Scientist: The target is an acyl carrier protein from Streptomyces. Its site is a patch of helices and loops where acidic side chains surround hydrophobic ones, and our binder is an 85-residue minibinder.

Target sequence: MNGTSETYDRLVDLLVDRFEVDRAEIAPDTRFEDLDMDSLFLVELLLVIQSEFKADIGEDAATPGDTVAAVAALIEGRRPLTSPGAGAAAATGDRA

Starting binder: SKKEFEKLMKKLLKKLMKADPETKKKFNKFLDYWRKKFRRYRRVKRKYKKNPKPSDKKEIEKIKKELFYNPGFRKQVKKLLKELQ

In silico complex, binder last:
Amino acid sequence: MNGTSETYDRLVDLLVDRFEVDRAEIAPDTRFEDLDMDSLFLVELLLVIQSEFKADIGEDAATPGDTVAAVAALIEGRRPLTSPGAGAAAATGDRA
Amino acid sequence: SKKEFEKLMKKLLKKLMKADPETKKKFNKFLDYWRKKFRRYRRVKRKYKKNPKPSDKKEIEKIKKELFYNPGFRKQVKKLLKELQ
């Protein structure tokens, strides 16, 4: 099990500071539905995450059944909006 | 109804996630108003569940009327959705 990441810590801070969630209720395996957050709340959260982390996050990327850790991992995987195709460009049709 | 409003609002937010900064900017004042009340609504509801107070109940009902049961506000959401279509 990996310890918490900077992204996880920032996500927790965002939930506490911007969404007024009690920090004591947040753990990596806490689900958003455990915090009384519905799908509307999550779309708002994803919109804020997109801006704060500059992450390429889709509007359906998470559901209330997802954990805080899962969303943090999602953010980690989508963070670099500025270099989206570097590896894919190298693997284009010339090699296929 | 409350369900209809939530459906419209969710659709609006989803479209905004795809929108350019200029379009998002048009919605800033509206979104700031809604976010502030929606977060307070959730917070007060959770507080009320733990320790029911009449003043918290009144605040919950006030916010419900301002957001969920406000024809003018819902009309504004519909207008904004049409601008994004």
């Amino acid at each position: 099990m990996n310890g918490t990441s900077e992204t996880y810590d920032r996500l927790v801070d965002l939930l506490v500071d911007r969404f007024e969630v009690d920090r004591a209720e947040i753990a990596p395996d806490t689900r958003f539905e455990d915090l009384d957050m519905d799908s509307l709340f999550l779309v708002e959260l994803l919109l804020v995450i997109q801006s704060e982390f500059k992450a390429d996050i889709g509007e359906d990327a998470a559901t209330p059944g997802d954990t805080v850790a899962a969303v943090a991992a999602l953010i980690e995987g989508r963070r670099p909006l500025t270099s989206p195709g570097a590896g894919a460009a190298a693997a284009t049709g010339d090699r296929a | 109804s409350k369900k209809e409003f939530e459906k419209l609002m969710k659709k609006l937010l989803k479209k905004l996630m795809k929108a350019d900064p200029e379009t998002k900017k048009k919605f800033n004042k509206f979104l700031d108003y809604w976010r502030k009340k929606f977060r307070r609504y959730r917070r007060v509801k959770r507080k009320y569940k733990k320790n029911p107070k009449p003043s918290d109940k009144k605040e919950i009902e006030k916010i419900k009327k301002e957001l969920f049961y406000n024809p003018g506000f819902r009309k504004q959401v519909k207008k904004l959705l049409k601008e994004l279509q």

How do they fit together?

Colleague: Both the structures and the binding outcomes are computational predictions, not experimental measurements. Binder helix 1 lies along target Leu40, Val43 and Leu47 and reaches Glu59 and Asp60. Helix 2 covers target Phe19 and Phe41, offering basic side chains to Glu20, Glu25, Asp36 and Glu44. Each mutant is compared with the incumbent, the best design so far.

Scientist: What happens with lysine 24 to glutamate and arginine 43 to aspartate, in binder helix 2?

Colleague: This mutant is less likely to bind, by the model. Position 24 loses its hydrogen bond to target Gln50, and position 43 its salt bridge to target Glu20. Added negative charge probably suits this acidic surface poorly.

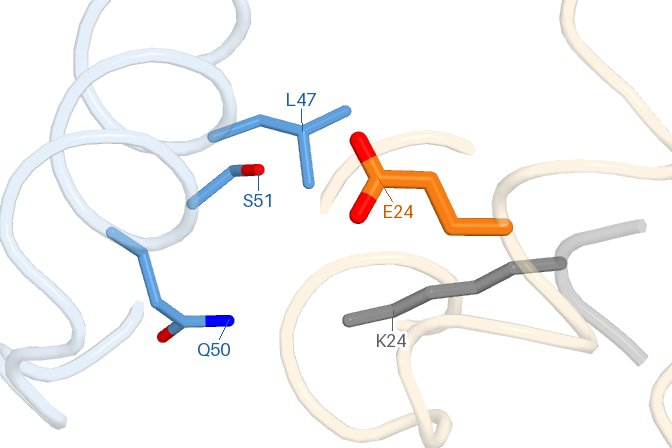
Lysine 24 to glutamate near target Leu47, Gln50 and Ser51, with the old side chain gray, the new one orange and target residues blue. Here and below, any dashes link polar atoms that lie close in one sampled model; some don't hold up in repeat predictions, and the text doesn't count them.

Scientist: And glutamate 6 to leucine with leucine 13 to tyrosine, in helix 1?

Colleague: The model makes binding far less likely. Leu6 removes a negative charge beside target Asp38 but only grazes Leu40. Tyr13 adds a hydrogen bond to target Glu44, yet binder Trp34 loses its packing there, and binder Arg39 and Arg46 lose hydrogen bonds to the target backbone. The larger ring may disturb how helix 2 sits.

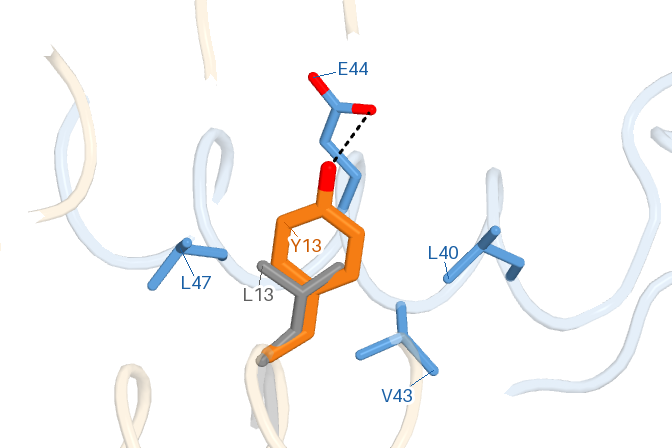
Leucine 13 to tyrosine among target Leu40, Val43, Glu44 and Leu47.

Scientist: Further along helix 1, what about lysine 14 to histidine and methionine 17 to lysine?

Colleague: Predicted binding becomes much less likely. In the incumbent, Lys14 pairs with target Asp60, and Met17 rests against target Leu46 and Leu47. The mutant cannot be placed reliably, so its contacts are unknown, though losing a salt bridge and putting charge against leucines could both hurt.

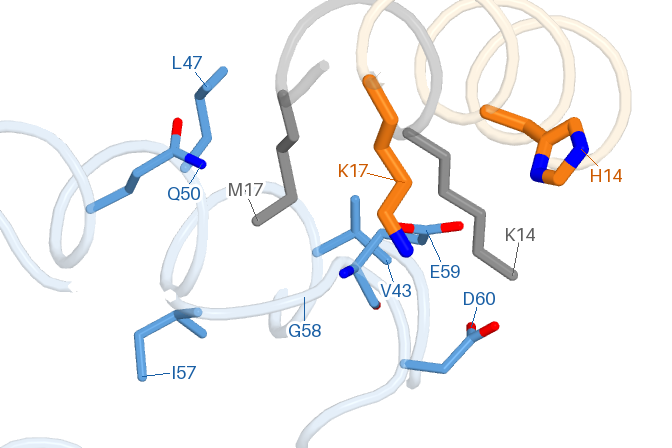
Methionine 17 to lysine and lysine 14 to histidine, overlaid on the earlier pose near target Val43, Leu47, Glu59 and Asp60.

Scientist: How about glutamate 6 to lysine and arginine 39 to lysine, one in each helix?

Colleague: By the model, this one is more likely to bind, and it becomes the incumbent. Lys6 turns a repulsion from target Asp38 into a salt bridge while still touching Leu40. Arg39 sits close to the positive target Arg18, whereas Lys39 meets target Glu20 and the backbone of Asp17. Relief of either repulsion could explain the gain.

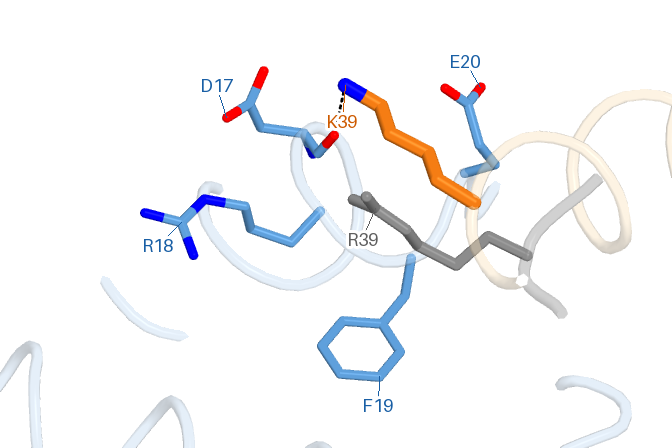
Arginine 39 to lysine beside target Asp17, Arg18, Phe19 and Glu20.

Scientist: What do phenylalanine 38 to tryptophan and arginine 42 to tyrosine do in helix 2?

Colleague: They sharply lower the modeled chance of binding. Both new rings touch target Phe41, but Arg42's hydrogen bonds to the target backbone at Phe19, Leu35 and Asp36 disappear. Arginine can donate to several carbonyls at once, which aromatic packing probably cannot replace.

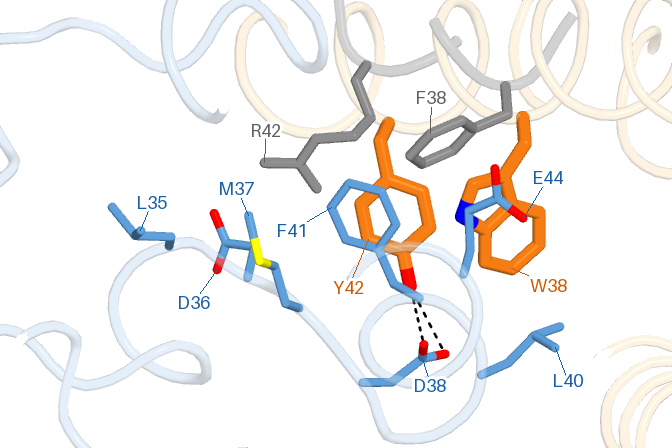
Arginine 42 to tyrosine and phenylalanine 38 to tryptophan near target Leu35, Asp36, Leu40 and Phe41.

Scientist: And lysine 6 to serine, with leucine 31 to arginine in helix 2?

Colleague: That pair is far less likely to bind in the model. Arg31 gains a salt bridge to target Glu44, but binder Trp34 loses its hydrogen bond to that glutamate. Ser6 gives up the bridge to target Asp38 and most contact with Leu40, so the losses seem to outweigh the new pairing.

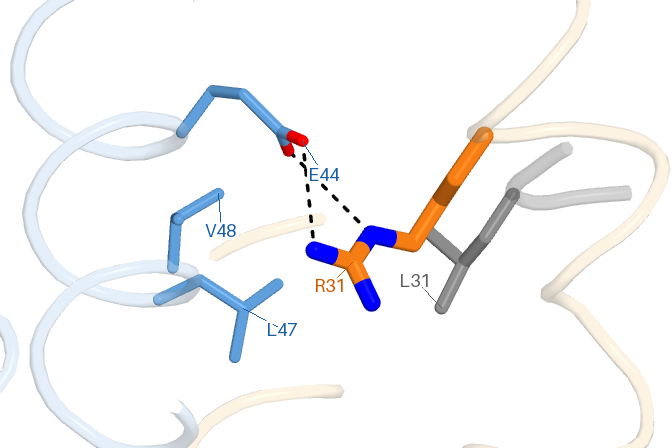
Leucine 31 to arginine near target Glu44, Leu47 and Val48.

Scientist: What about lysine 18 to threonine in helix 1, with arginine 43 to lysine?

Colleague: Binding is predicted to be much less likely. Thr18 loses the salt bridge to target Glu59, and Lys43 touches target Glu20 without bridging to it. Either lost charge pair could be responsible.

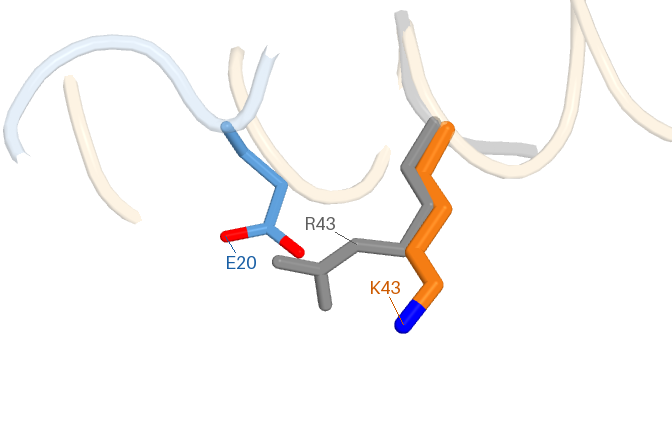
Arginine 43 to lysine beside target Glu20, with the old binder overlaid on the new pose.

Scientist: Suppose we change methionine 17 to phenylalanine and arginine 42 to alanine?

Colleague: The computed likelihood of binding falls steeply. Phe17 still covers target Leu46 and Leu47, though the backbone hydrogen bond with Gln50 goes. Ala42 cannot reach the target backbone and only brushes Phe41, plausibly the greater loss.

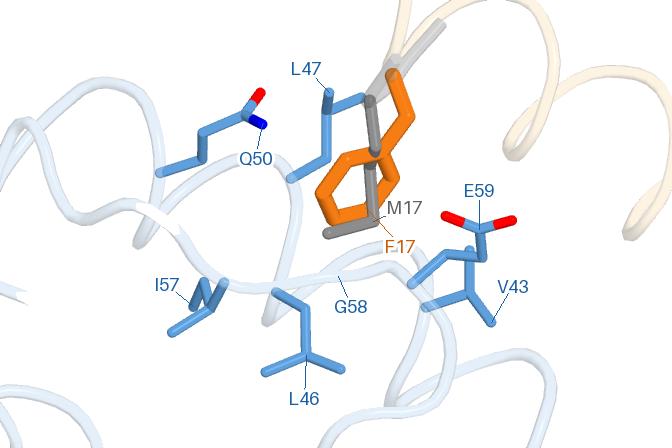
Methionine 17 to phenylalanine near target Leu46, Leu47, Gln50 and Glu59.

Scientist: How do arginine 35 to methionine and phenylalanine 38 to arginine fare, both in helix 2?

Colleague: The model finds this mutant more likely to bind, so both mutations carry forward. The salt bridge to target Glu44 passes from binder position 35 to 38, while Met35 and Trp34 of the binder lie against that glutamate. The charge may simply be better placed, with more packing around it.

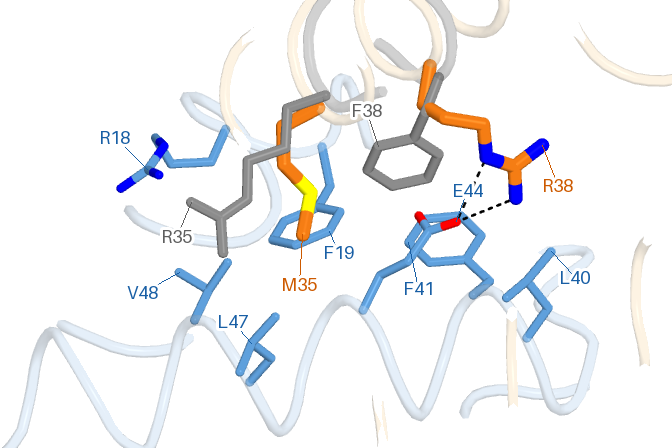
Phenylalanine 38 to arginine and arginine 35 to methionine near target Phe19, Leu40, Phe41 and Glu44.

Scientist: In the same helix, what about lysine 39 to valine and arginine 46 to histidine?

Colleague: Modeled binding becomes more likely, making this the incumbent. Val39 gives up a backbone hydrogen bond but settles against target Phe19, a suitable nonpolar partner. Position 46 shifts from target Glu20 and Val21 to hydrogen bonds with Glu25 and Asp36. Binder Arg38 also gains a bridge to target Asp38. Neither mutation can be credited alone.

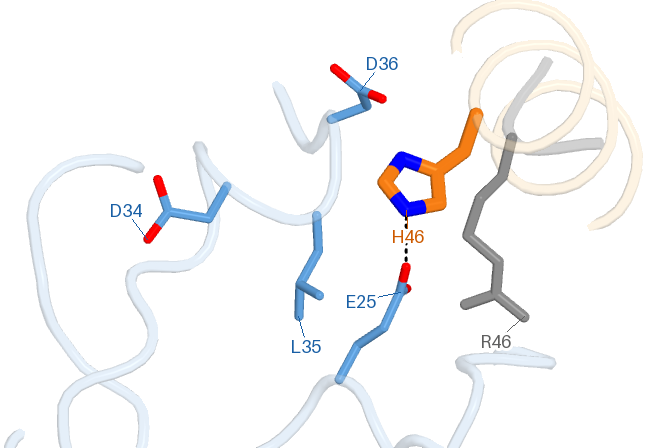
Arginine 46 to histidine near target Glu25, Leu35 and Asp36, with the old binder overlaid on the new pose.

Scientist: Back in helix 1, lysine 6 to arginine and lysine 10 to serine?

Colleague: The mutant is about as likely to bind, by the model, and the incumbent stays. Arg6 preserves the bridge to target Asp38. Ser10 loses the hydrogen bond to target Ser39 and most of its packing, suggesting those contacts are dispensable, unless Arg6 compensates.

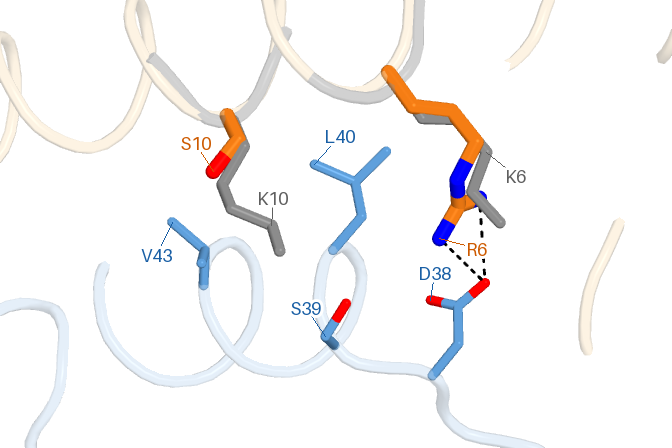
Lysine 6 to arginine and lysine 10 to serine beside target Asp38, Ser39, Leu40 and Val43.

Scientist: What if methionine 17 to phenylalanine comes with arginine 42 to glutamate?

Colleague: Then binding is far less likely in the model. Phe17 keeps methionine's contacts and extends to target Ile57 and Gly58. Glu42, however, loses the hydrogen bonds to the target backbone at Glu20 and Leu35 and brings negative charge near Asp38, making it the likelier cause.

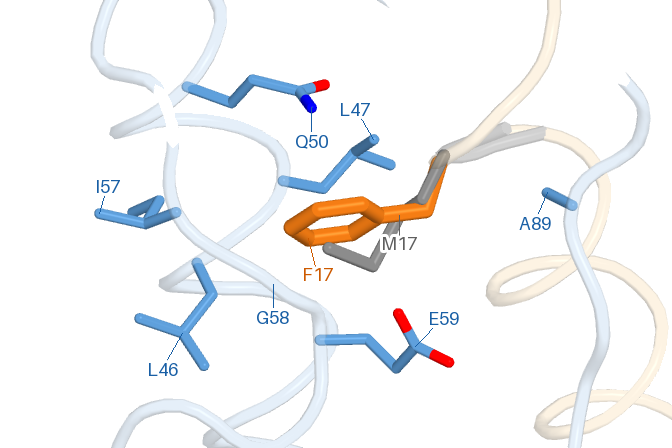
Methionine 17 to phenylalanine near target Leu46, Leu47, Gln50 and Ile57, with the old binder overlaid on the new pose.

Scientist: And arginine 38 to glutamine with histidine 46 to tyrosine?

Colleague: The model rates that less likely to bind. Gln38 touches target Phe41 but forfeits the salt bridges to target Asp38 and Glu44. Tyr46 keeps the hydrogen bond to target Glu25 and loses the one to Asp36. Both seem poorer partners for these acids.

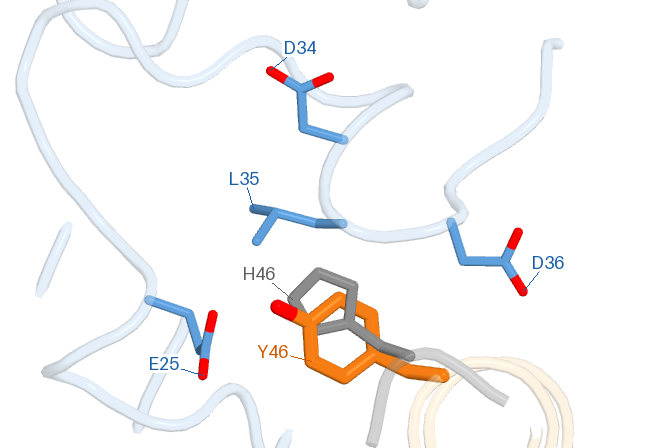
Histidine 46 to tyrosine beside target Glu25, Asp34, Leu35 and Asp36.

Scientist: What comes of lysine 24 to arginine and arginine 42 to glutamine?

Colleague: A much lower predicted chance of binding. Arg24 moves its hydrogen bond from target Gln50 to the backbone of Leu47. Gln42 bonds to the target backbone at Asp36 instead of Glu20 and Leu35. A shorter, neutral donor apparently cannot span the same gap.

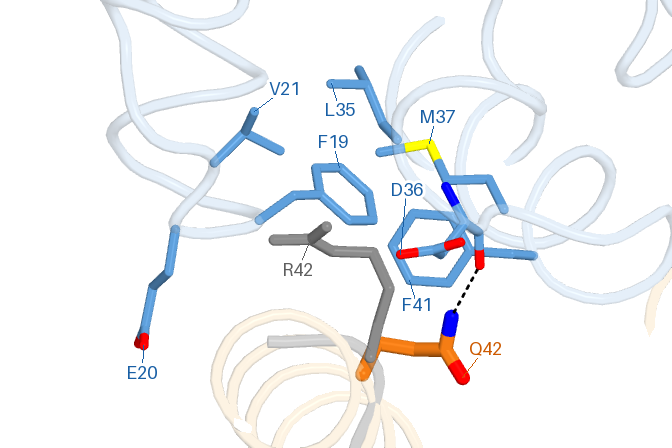
Arginine 42 to glutamine among target Glu20, Leu35, Asp36 and Phe41.

Scientist: How about methionine 35 to histidine and histidine 46 to asparagine?

Colleague: By the model, it is far less likely to bind. His35 adds hydrogen bonds to target Glu44 and the Arg18 backbone, but binder Arg38 loses its packing against that glutamate. Asn46 retains only a bond to target Asp36, leaving Glu25 and Leu35. The new bonds may not repay the lost fit.

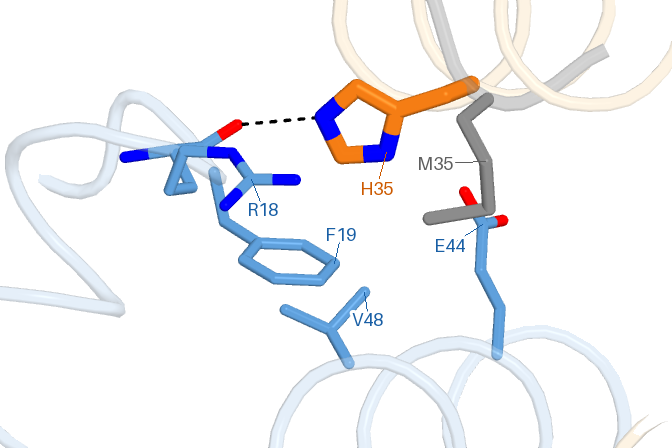
Methionine 35 to histidine near target Arg18, Phe19, Glu44 and Val48.

Scientist: And lysine 10 to leucine with arginine 43 to tyrosine?

Colleague: The modeled likelihood of binding is essentially unchanged, so neither is kept. Leu10 still touches target Leu40 and Val43 without bonding to Ser39, and Tyr43 only skims target Glu20. The salt bridge there seems to matter little in this incumbent.

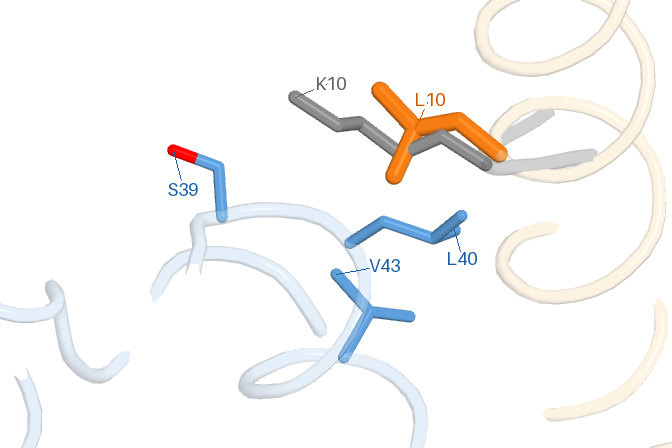
Lysine 10 to leucine beside target Ser39, Leu40 and Val43.

Scientist: What about arginine 43 to leucine and lysine 50 to phenylalanine, in helix 2?

Colleague: Binding looks about equally likely to the model, and the incumbent remains. Leu43 rests against target Glu20 with no salt bridge, while Phe50 loses the bridge to target Glu25 and finds no lasting partner. This also hints that Lys18 is the costlier loss in the earlier mutant with Thr18 and Lys43, although the backgrounds differ.

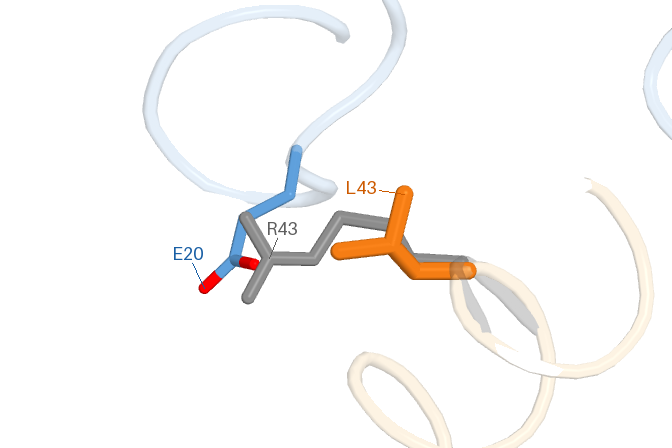
Arginine 43 to leucine beside target Glu20.

Scientist: Suppose we take lysine 10 to isoleucine and arginine 42 to lysine?

Colleague: That makes predicted binding much less likely. Ile10 loses the bond to target Ser39 and contact with Val43. Lys42 keeps the charge and touches target Phe41, but makes none of arginine's backbone hydrogen bonds. Since position 10 tolerates other changes, charge alone is probably insufficient at 42.

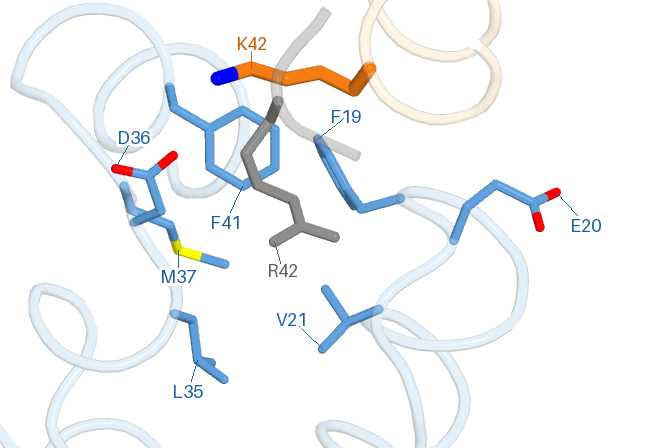
Arginine 42 to lysine among target Glu20, Leu35, Met37 and Phe41.

Scientist: And leucine 13 to glutamate with lysine 14 to threonine?

Colleague: The chance of binding drops greatly in the model. Glu13 puts an acid beside target Glu44 and leaves Val43, while Thr14 loses the bridge to target Asp60. Binder Lys10 also sheds contacts, suggesting that helix 1 sits less snugly.

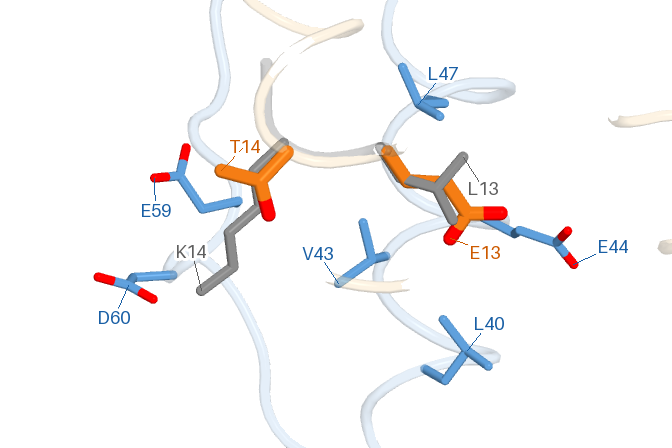
Leucine 13 to glutamate and lysine 14 to threonine near target Val43, Glu44, Glu59 and Asp60.

Scientist: Which design comes out best overall?

Colleague: The one carrying glutamate 6 to lysine, arginine 35 to methionine, phenylalanine 38 to arginine, arginine 39 to valine by way of lysine, and arginine 46 to histidine. By the model, it is far more likely to bind than the starting binder, and its interface is confidently predicted.

Final binder: SKKEFKKLMKKLLKKLMKADPETKKKFNKFLDYWMKKRVRYRRVKHKYKKNPKPSDKKEIEKIKKELFYNPGFRKQVKKLLKELQ

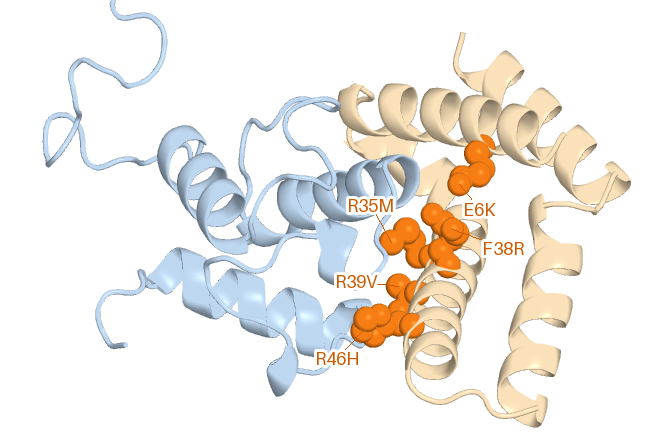
The final complex, with the target pale blue, the binder pale orange and side chains that differ from the start as orange spheres.

Scientist: So what does this target want from a binder?

Colleague: The mutations come in pairs, so individual roles are inferred. On helix 1, the predictions favor lysine or arginine at 6 for target Asp38, nonpolar Leu13 and Met17 over target Val43, Leu46 and Leu47, and lysines at 14 and 18 for target Asp60 and Glu59.

On helix 2, they most consistently favor Arg42, which hydrogen bonds to the target backbone: every mutant replacing it fares far worse. They also favor nonpolar Met35 and Val39 against target Phe19, Arg38 between target Asp38 and Glu44, and His46 between target Glu25 and Asp36. Binder positions 10, 43 and 50 look more forgiving.

The predictions argue against acids facing the target's acids, charge against its leucines, and new polar contacts that come at the expense of the surrounding fit.